# Fitting a helical minibinder to a phage tail protein

A surface made of helices and loops poses a mixed chemical problem. The site on this phage tail protein places nonpolar side chains beside charged groups, serines and exposed backbone, so a binder must cover the greasy patches while finding partners for the polar groups it shields from water.

Target sequence: MELKQVDYPRGNEKVIAGHKLVFAPLPLGAIEKYQDQLSSASVPITTIIDVAHISLKRNYPDIQREFIADEILDMANMEEVLGLIINSSGLTHNGEKTGEQSGE

Starting binder, 81 residues: SNQLLQELKQQIQELIQIIEQQLKQLNAEILDKRLEAIKEAYEQAETAEQAKEILMNAEFFRGQVEEVIEEQQKQQQEQNQ

This is the structural model for those sequences.
Amino acid sequence: MELKQVDYPRGNEKVIAGHKLVFAPLPLGAIEKYQDQLSSASVPITTIIDVAHISLKRNYPDIQREFIADEILDMANMEEVLGLIINSSGLTHNGEKTGEQSGE
Amino acid sequence: SNQLLQELKQQIQELIQIIEQQLKQLNAEILDKRLEAIKEAYEQAETAEQAKEILMNAEFFRGQVEEVIEEQQKQQQEQNQ
């Protein structure tokens, strides 16, 4: 199935399961809804599929959750995909403090 | 067995220490909270089966953290050029 991409996709491109995909930032509503699951010791597989769908749908409006669950994600790549989504969503700041600036 | 449990908990502890050092490079509250949840589960594990599940989750989390670091370094390099 050919995925129609929006004209100005957001996020970083990566090849996952043989598909060239751009994972968009999660909207704040999705972060608010899923942050507890995303910060749990065991992130539910359903949460991973849900956030991947929310991310990809912003760049691929017709992408189906079932396609992601059946063709994109597997046990070997789901941690990589989750990391891509976290990074694209700005849920990390540049981790280095500007200690040189304040290190007086 | 009890011996297997202790061996698994030692492996989890080593992973926790590695991930904790990696997270110091990041300012990521959601990842910090996930590490704390893994630590809590580790402290409460009483069976080898619980420890095996925690170990698998910690390995998964390590892969997540490494991907975040890799992507952030790539983005920072592009921004600093």

Every structure and outcome here is a computational prediction, not a laboratory measurement.

The binder initially meets the site with helices 2 and 3 and the loop preceding helix 2. Each trial alters the working design, meaning the best so far, and is compared with it. Target residues are marked as such; all others are the binder's.

## Trial 1: Arg34Ser+Gln72Tyr

Arg34, in helix 2, lies against target Ser39 and Val43 and hydrogen-bonds to the backbone of target Ser40. Gln72, in helix 3, hydrogen-bonds to target Thr92 and the backbone of target His93.

The change is predicted to hurt binding greatly and is dropped. The variant cannot be placed reliably on the target. Serine may be too short or tyrosine too bulky, but the pair does not separate these explanations.

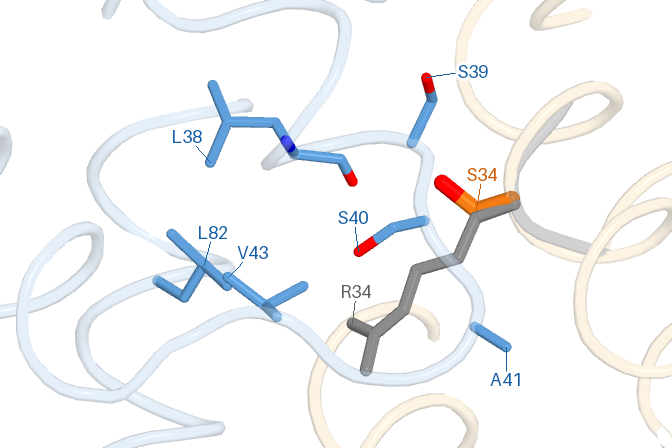
Arg34Ser laid onto the earlier design's pose, with the old side chain gray, the new one orange, and target residues including Ser39, Ser40 and Val43 blue. Throughout, dashed lines are the polar contacts of just the one model drawn; only those that persist from model to model count as bonds in the text.

## Trial 2: Gln64Thr

Gln64, in helix 3, rests against target Leu82.

In the model, Gln64Thr seems to help binding, and it enters the working design. Thr64 keeps that contact and adds a hydrogen bond to the backbone of target Glu79. Threonine probably suits this spot because it offers a hydroxyl and a methyl on a short side chain with little flexibility to lose.

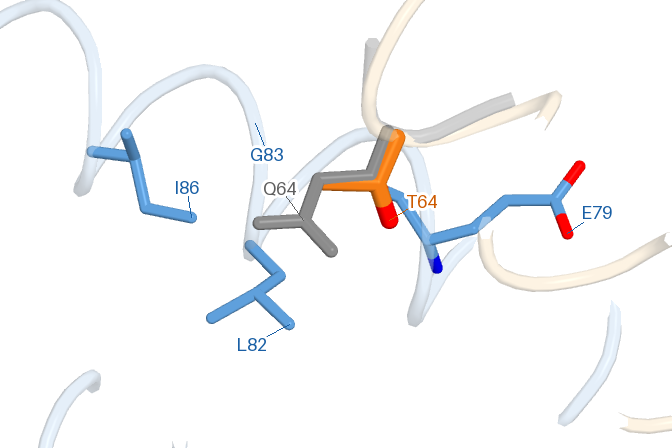
Gln64Thr beside target Glu79, Leu82, Gly83 and Ile86.

## Trial 3: Phe60Met+Gln72Glu

Both positions lie in helix 3. Phe60 touches target Ile48, Met78 and Glu79, while Gln72 hydrogen-bonds to target Thr92.

Think of this pair as a large upgrade to predicted binding; both substitutions are carried forward. Met60 stays against target Met78 and Glu79, and Glu72 hydrogen-bonds to target Asn87 and Thr92. Target Glu79 also gains a salt bridge from Arg34 and a side-chain hydrogen bond from Thr64, which leaves target Leu82. Flexible methionine may let the helices settle differently, while glutamate is a strong hydrogen-bond acceptor, but neither can be credited alone.

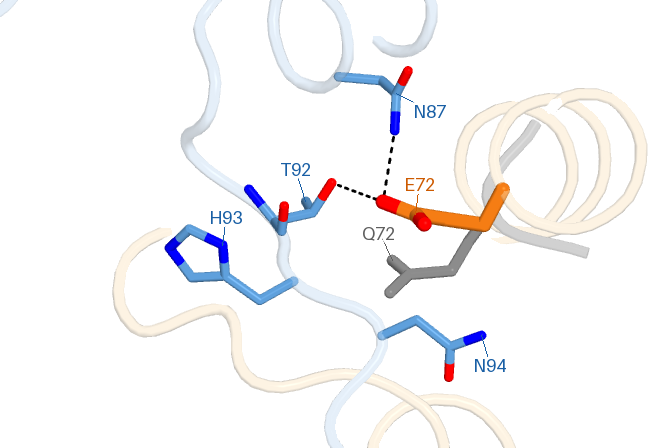
Gln72Glu beside target Asn87, Thr92, His93 and Asn94.

## Trial 4: Leu31Ala+Ala37Arg

In helix 2, Leu31 only grazes target Ile86 and Thr92, and Ala37 sits against target Ser40 and Ala41.

According to the prediction, the pair makes the binder much worse at holding the target, so neither is kept. Arg37 adds hydrogen bonds to target Ser39 and the backbone of target Asp36, yet Asn27 loses its backbone bond with target His93. Removing leucine may loosen the binder's fold, or accommodating arginine may shift the interface. New hydrogen bonds do not guarantee a better design.

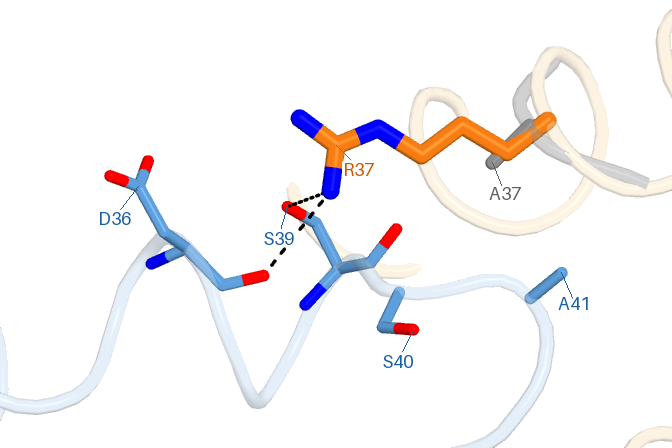
Ala37Arg beside target Asp36, Ser39, Ser40 and Ala41.

## Trial 5: Arg34Ser

Arg34 now spans two parts of the site, contacting target Ser39, Ser40 and Val43 while pairing with target Glu79.

The variant's predicted affinity sinks far below that of the working design, and arginine stays. No dependable binding arrangement emerges. Serine alone is enough to cause this, presumably because it lacks arginine's reach and positive charge.

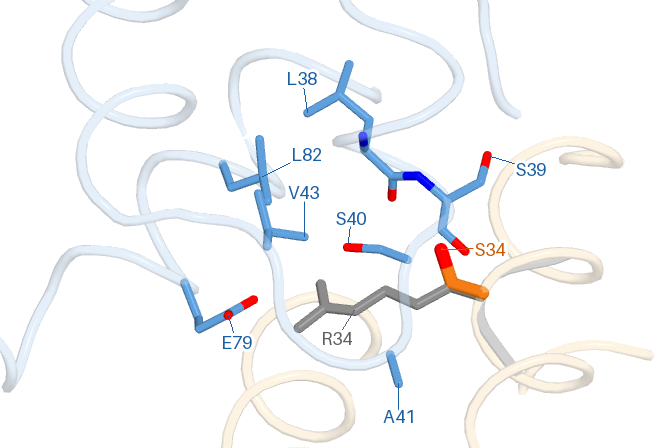
Arg34Ser laid onto the earlier design's pose, near target Ser39, Ser40, Val43 and Glu79.

## Trial 6: Leu31Ser

Leu31, early in helix 2, makes only glancing contact with target Ile86 and Thr92.

The Leu31Ser change severely hurts modelled binding and is discarded. Ser31 still brushes target Ile86, but despite some new contacts elsewhere, Ala28, Ala37 and Asn57 lose their packing against target Thr92, Ser40 and Ala41, respectively. Leucine's own target contacts hardly explain the loss. It probably supports the binder's internal packing, which would also fit the alanine result in trial 4.

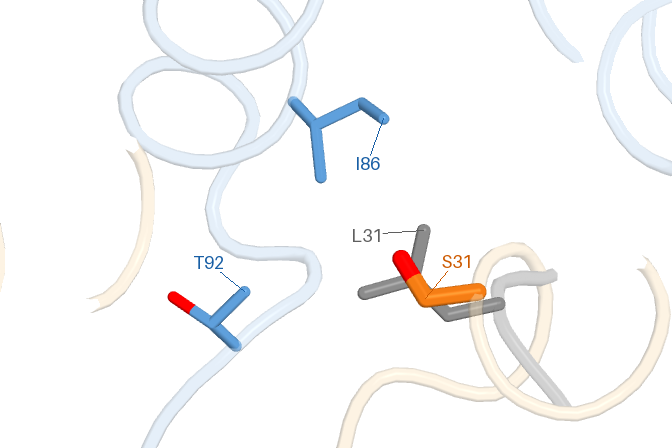
Leu31Ser beside target Ile86 and Thr92.

## Trial 7: Arg34Phe+Glu67Leu

Arg34 forms its salt bridge with target Glu79. Glu67, in helix 3, forms another with target Lys14 and lies against target Glu80, Gly83 and Leu84.

This pair seems to hurt predicted binding badly and is set aside. The model finds no convincing placement for the binder. Neither nonpolar replacement can form a salt bridge, a likely cause, although their separate effects are unknown.

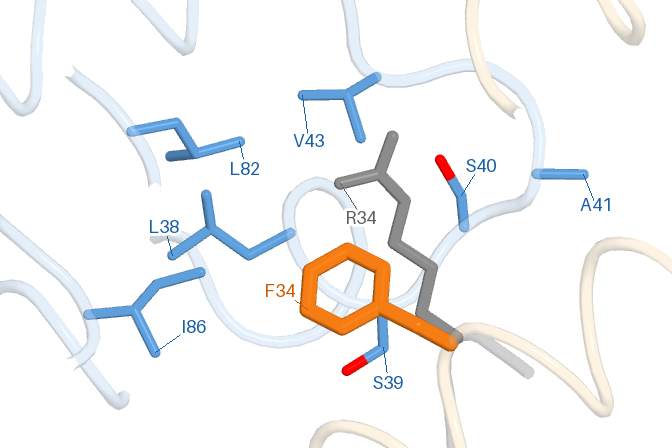
Arg34Phe with target Ser39, Ser40, Val43 and Leu82.

## Trial 8: Asn57Gln

Asn57, in helix 3, touches the target loop residues Ala41 and Ser42.

Think of Asn57Gln as roughly neutral for predicted binding; the working design keeps asparagine. Gln57 touches the same residues, suggesting that there is room for a longer amide but nothing more for it to gain.

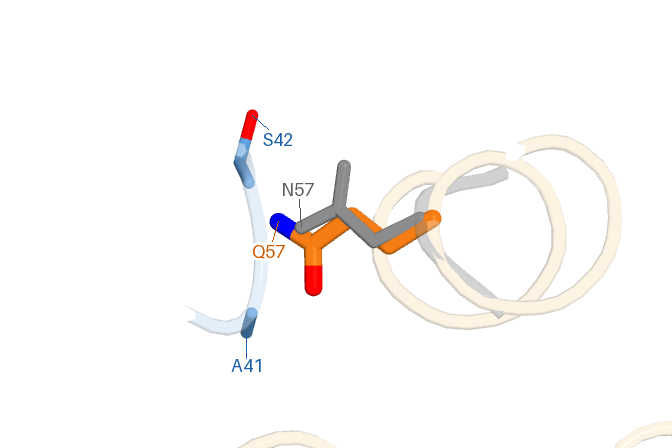
Asn57Gln beside target Ala41 and Ser42.

## Trial 9: Leu26Gln+Ile38Tyr

Leu26, in the loop before helix 2, scarcely reaches target His93. Ile38, in helix 2, rests on target Ala41.

The prediction makes this variant far worse at holding the target, and it is not retained. Gln26 only skims the target loop around His93. Tyr38 keeps the contact with target Ala41 and hydrogen-bonds to its backbone, but Asn57 loses target Ala41 and Ser42. The larger ring may crowd that region, though glutamine could also contribute.

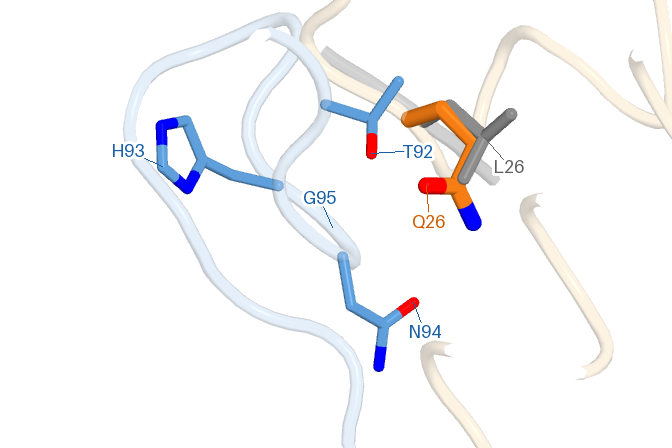
Leu26Gln beside target Thr92, His93, Asn94 and Gly95.

## Trial 10: Glu67Tyr

Glu67 has mixed surroundings: it pairs with target Lys14 but sits near the like charge of target Glu80.

The variant's computed affinity falls far below the working design's, so glutamate remains. Tyr67 retains only the packing against target Glu80, and Thr64 loses its bond to the backbone of target Glu79. The salt bridge and close fit apparently outweigh any relief from repulsion.

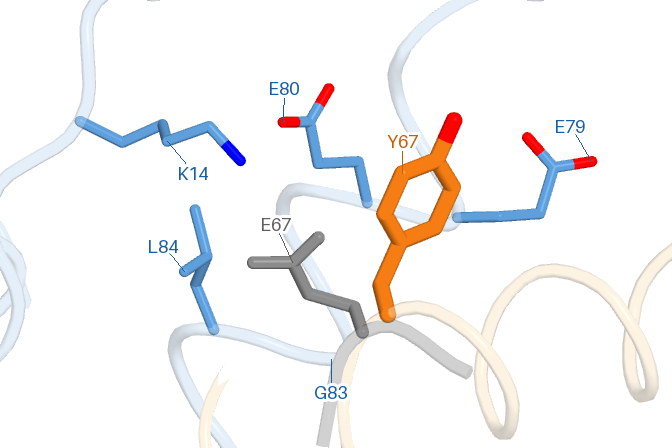
Glu67Tyr beside target Lys14, Glu80, Gly83 and Leu84.

## Trial 11: Thr64His+Glu67Arg

Thr64 hydrogen-bonds to both the backbone and side chain of target Glu79. One helical turn away, Glu67 lies near target Lys14 and Glu80.

The change is expected to hurt binding sharply, and neither substitution is adopted. His64 keeps the backbone bond and touches target Leu82 but gives up the side-chain bond. Arg67 forms a salt bridge with target Glu80 while losing target Lys14, Gly83 and Leu84. One salt bridge may not replace another when the surrounding packing suffers, although histidine's share is unresolved.

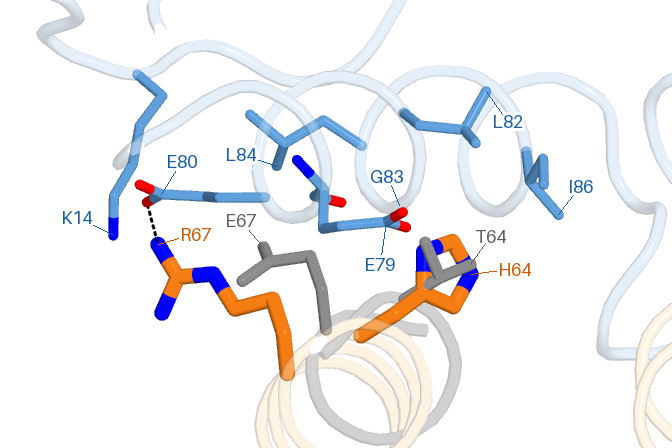
Thr64His+Glu67Arg beside target Lys14, Glu79, Glu80 and Leu82.

## Trial 12: Lys24Glu+Leu26Thr

Lys24, near the end of helix 1, has no persistent target contact, and Leu26 just brushes target His93.

The pair seems to help binding in the model, and both join the working design. Glu24 and Thr26 make backbone-to-backbone hydrogen bonds with target Lys97 and Gly95, respectively. Thr26 and Glu72 also bond to the backbone of target His93, while Glu72 releases target Asn87.

Backbone bonds depend on chain shape, so the benefit may be indirect. Threonine favors extended conformations suited to such pairing, and glutamate may make the approach of target Lys97 electrostatically easier. Either or both could be responsible.

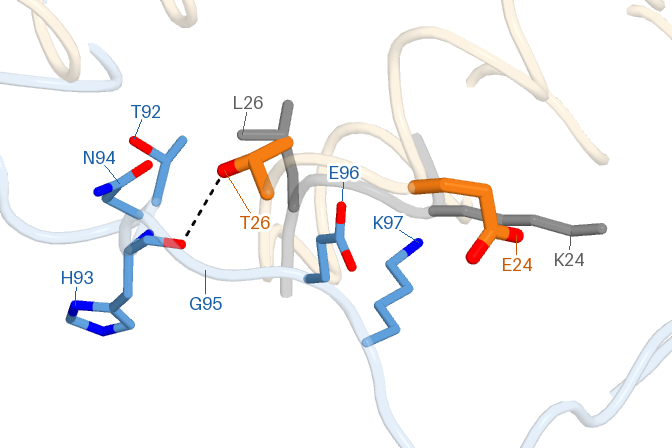
Lys24Glu+Leu26Thr beside the target segment from Thr92 to Lys97.

## Trial 13: Asn27Thr+Asn57Ala

The loop residue Asn27 pairs backbones with target His93 and hydrogen-bonds to the backbone of target Gly95. Asn57 touches target Ala41 and Ser42.

Think of this pair as a downgrade to predicted binding; it is left behind. Thr27 keeps only the bond to target His93, and Ala57 touches only target Ser42. Target Glu79 also loses its salt bridge with Arg34 and its side-chain bond with Thr64. Shortening either side chain may disturb how the whole binder sits.

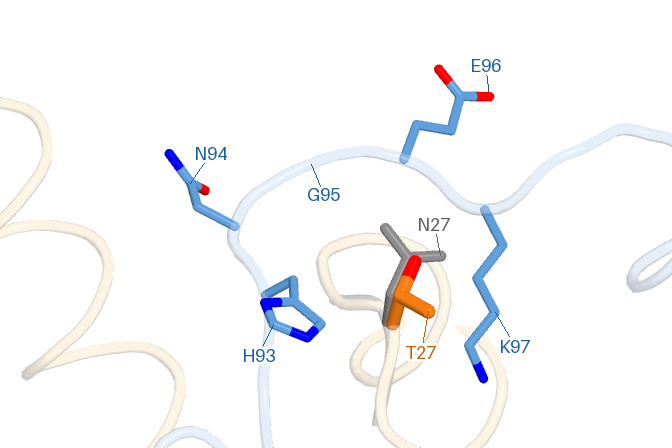
Asn27Thr beside the target segment from His93 to Lys97.

## Trial 14: Leu23Phe

Leu23, in helix 1, hydrogen-bonds through its backbone to target Lys97.

According to the prediction, Leu23Phe greatly weakens the binder's hold, so leucine stays. Phe23 makes no lasting target contact. Gln25 and Thr26 lose hydrogen bonds to target Gly95 and His93, respectively, and Asp32 loses a salt bridge with target Lys97. The bulkier ring probably alters local packing and pulls the neighboring backbone out of alignment.

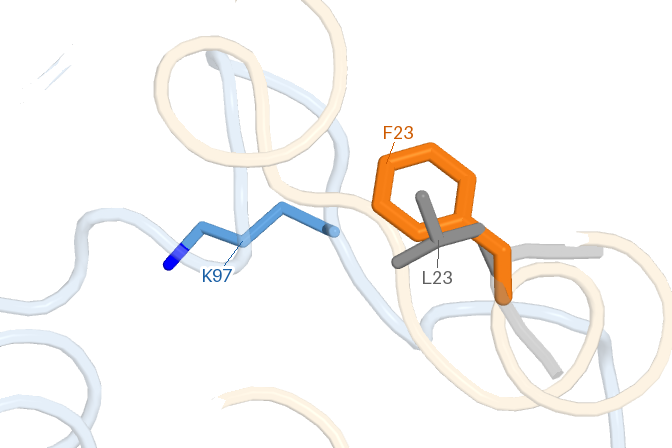
Leu23Phe with target Lys97.

## Trial 15: Arg34Gln

Arg34 still links target Ser39, Ser40 and Val43 with target Glu79.

The variant's expected affinity drops far below the working design's, and the substitution is rejected. Gln34 contacts target Ser39 and Ser40 but loses target Val43 and the salt bridge. Met60's packing and Thr64's side-chain bond with target Glu79 also disappear. Hydrogen bonding alone thus seems insufficient here without arginine's length and charge.

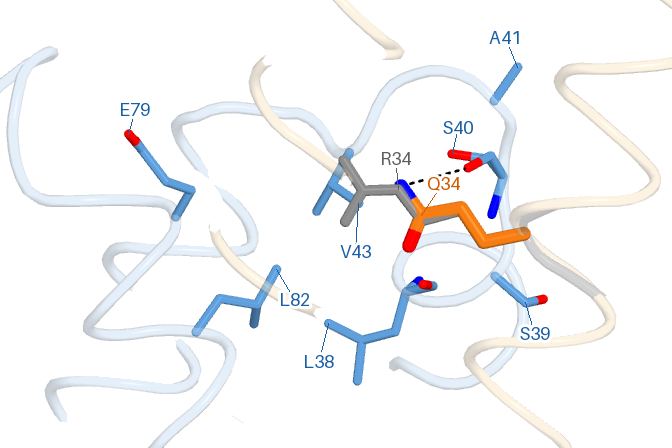
Arg34Gln beside target Ser39, Ser40, Val43 and Glu79.

## Trial 16: Asn27Gln+Arg34Trp

Asn27 holds the backbone of target His93 and Gly95, while Arg34 bonds to target Ser40 and Glu79.

The change is predicted to hurt binding heavily and is not kept. The binder's position becomes too uncertain to assign contacts. Tryptophan supplies bulk without charge, so losing arginine is a plausible cause, consistent with its other replacements, though Asn27Gln may contribute.

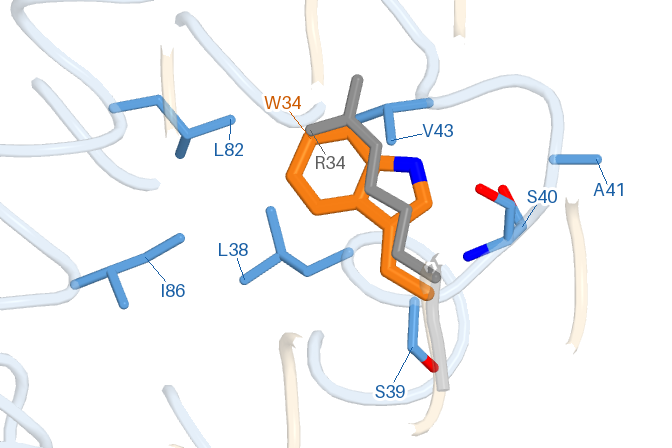
Arg34Trp with target Ser39, Ser40, Val43 and Leu82.

## The resulting design

The best design is that of trial 12, carrying Lys24Glu+Leu26Thr+Phe60Met+Gln64Thr+Gln72Glu. Its predicted binding is far better than the starting design's, and its interface is modelled with confidence.

Final sequence: SNQLLQELKQQIQELIQIIEQQLEQTNAEILDKRLEAIKEAYEQAETAEQAKEILMNAEMFRGTVEEVIEEEQKQQQEQNQ

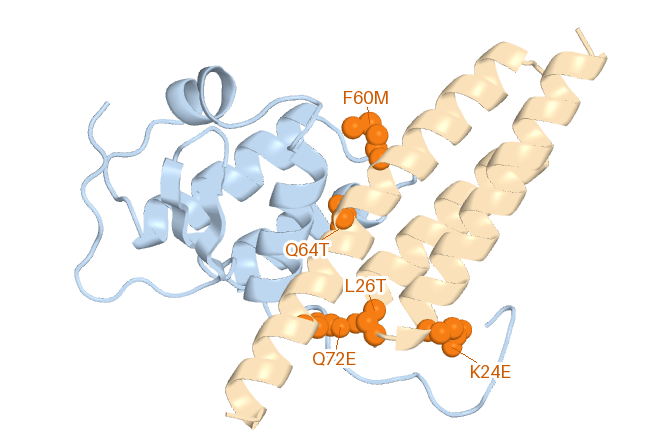
The whole final complex, with the target pale blue, the binder pale orange, and side chains that differ from the start as orange spheres.

## What this target wants from a binder

The predictions favor two charged anchors: Arg34, long enough to join target Ser40 and Glu79, and Glu67, which pairs with target Lys14. Around target Glu79 they favor compact, hydrogen-bonding Thr64. Flexible Met60 nearby and the acceptor Glu72 at target Thr92 are supported as a pair.

Along the target loop from His93 to Lys97, the preference is for backbone hydrogen bonds from residues 23 to 27, with Glu24 and Thr26 introduced together. Leucine is favored at positions 23 and 31, probably to maintain the binder's shape, while position 57 accepts either asparagine or glutamine.

The predictions argue against removing either anchor's charge, putting a phenyl ring at position 23, or shrinking Leu31. Larger residues at positions 37 and 38 are also suspect, though they appear only alongside other substitutions. An added local contact seems worth little when it unsettles the rest of the interface.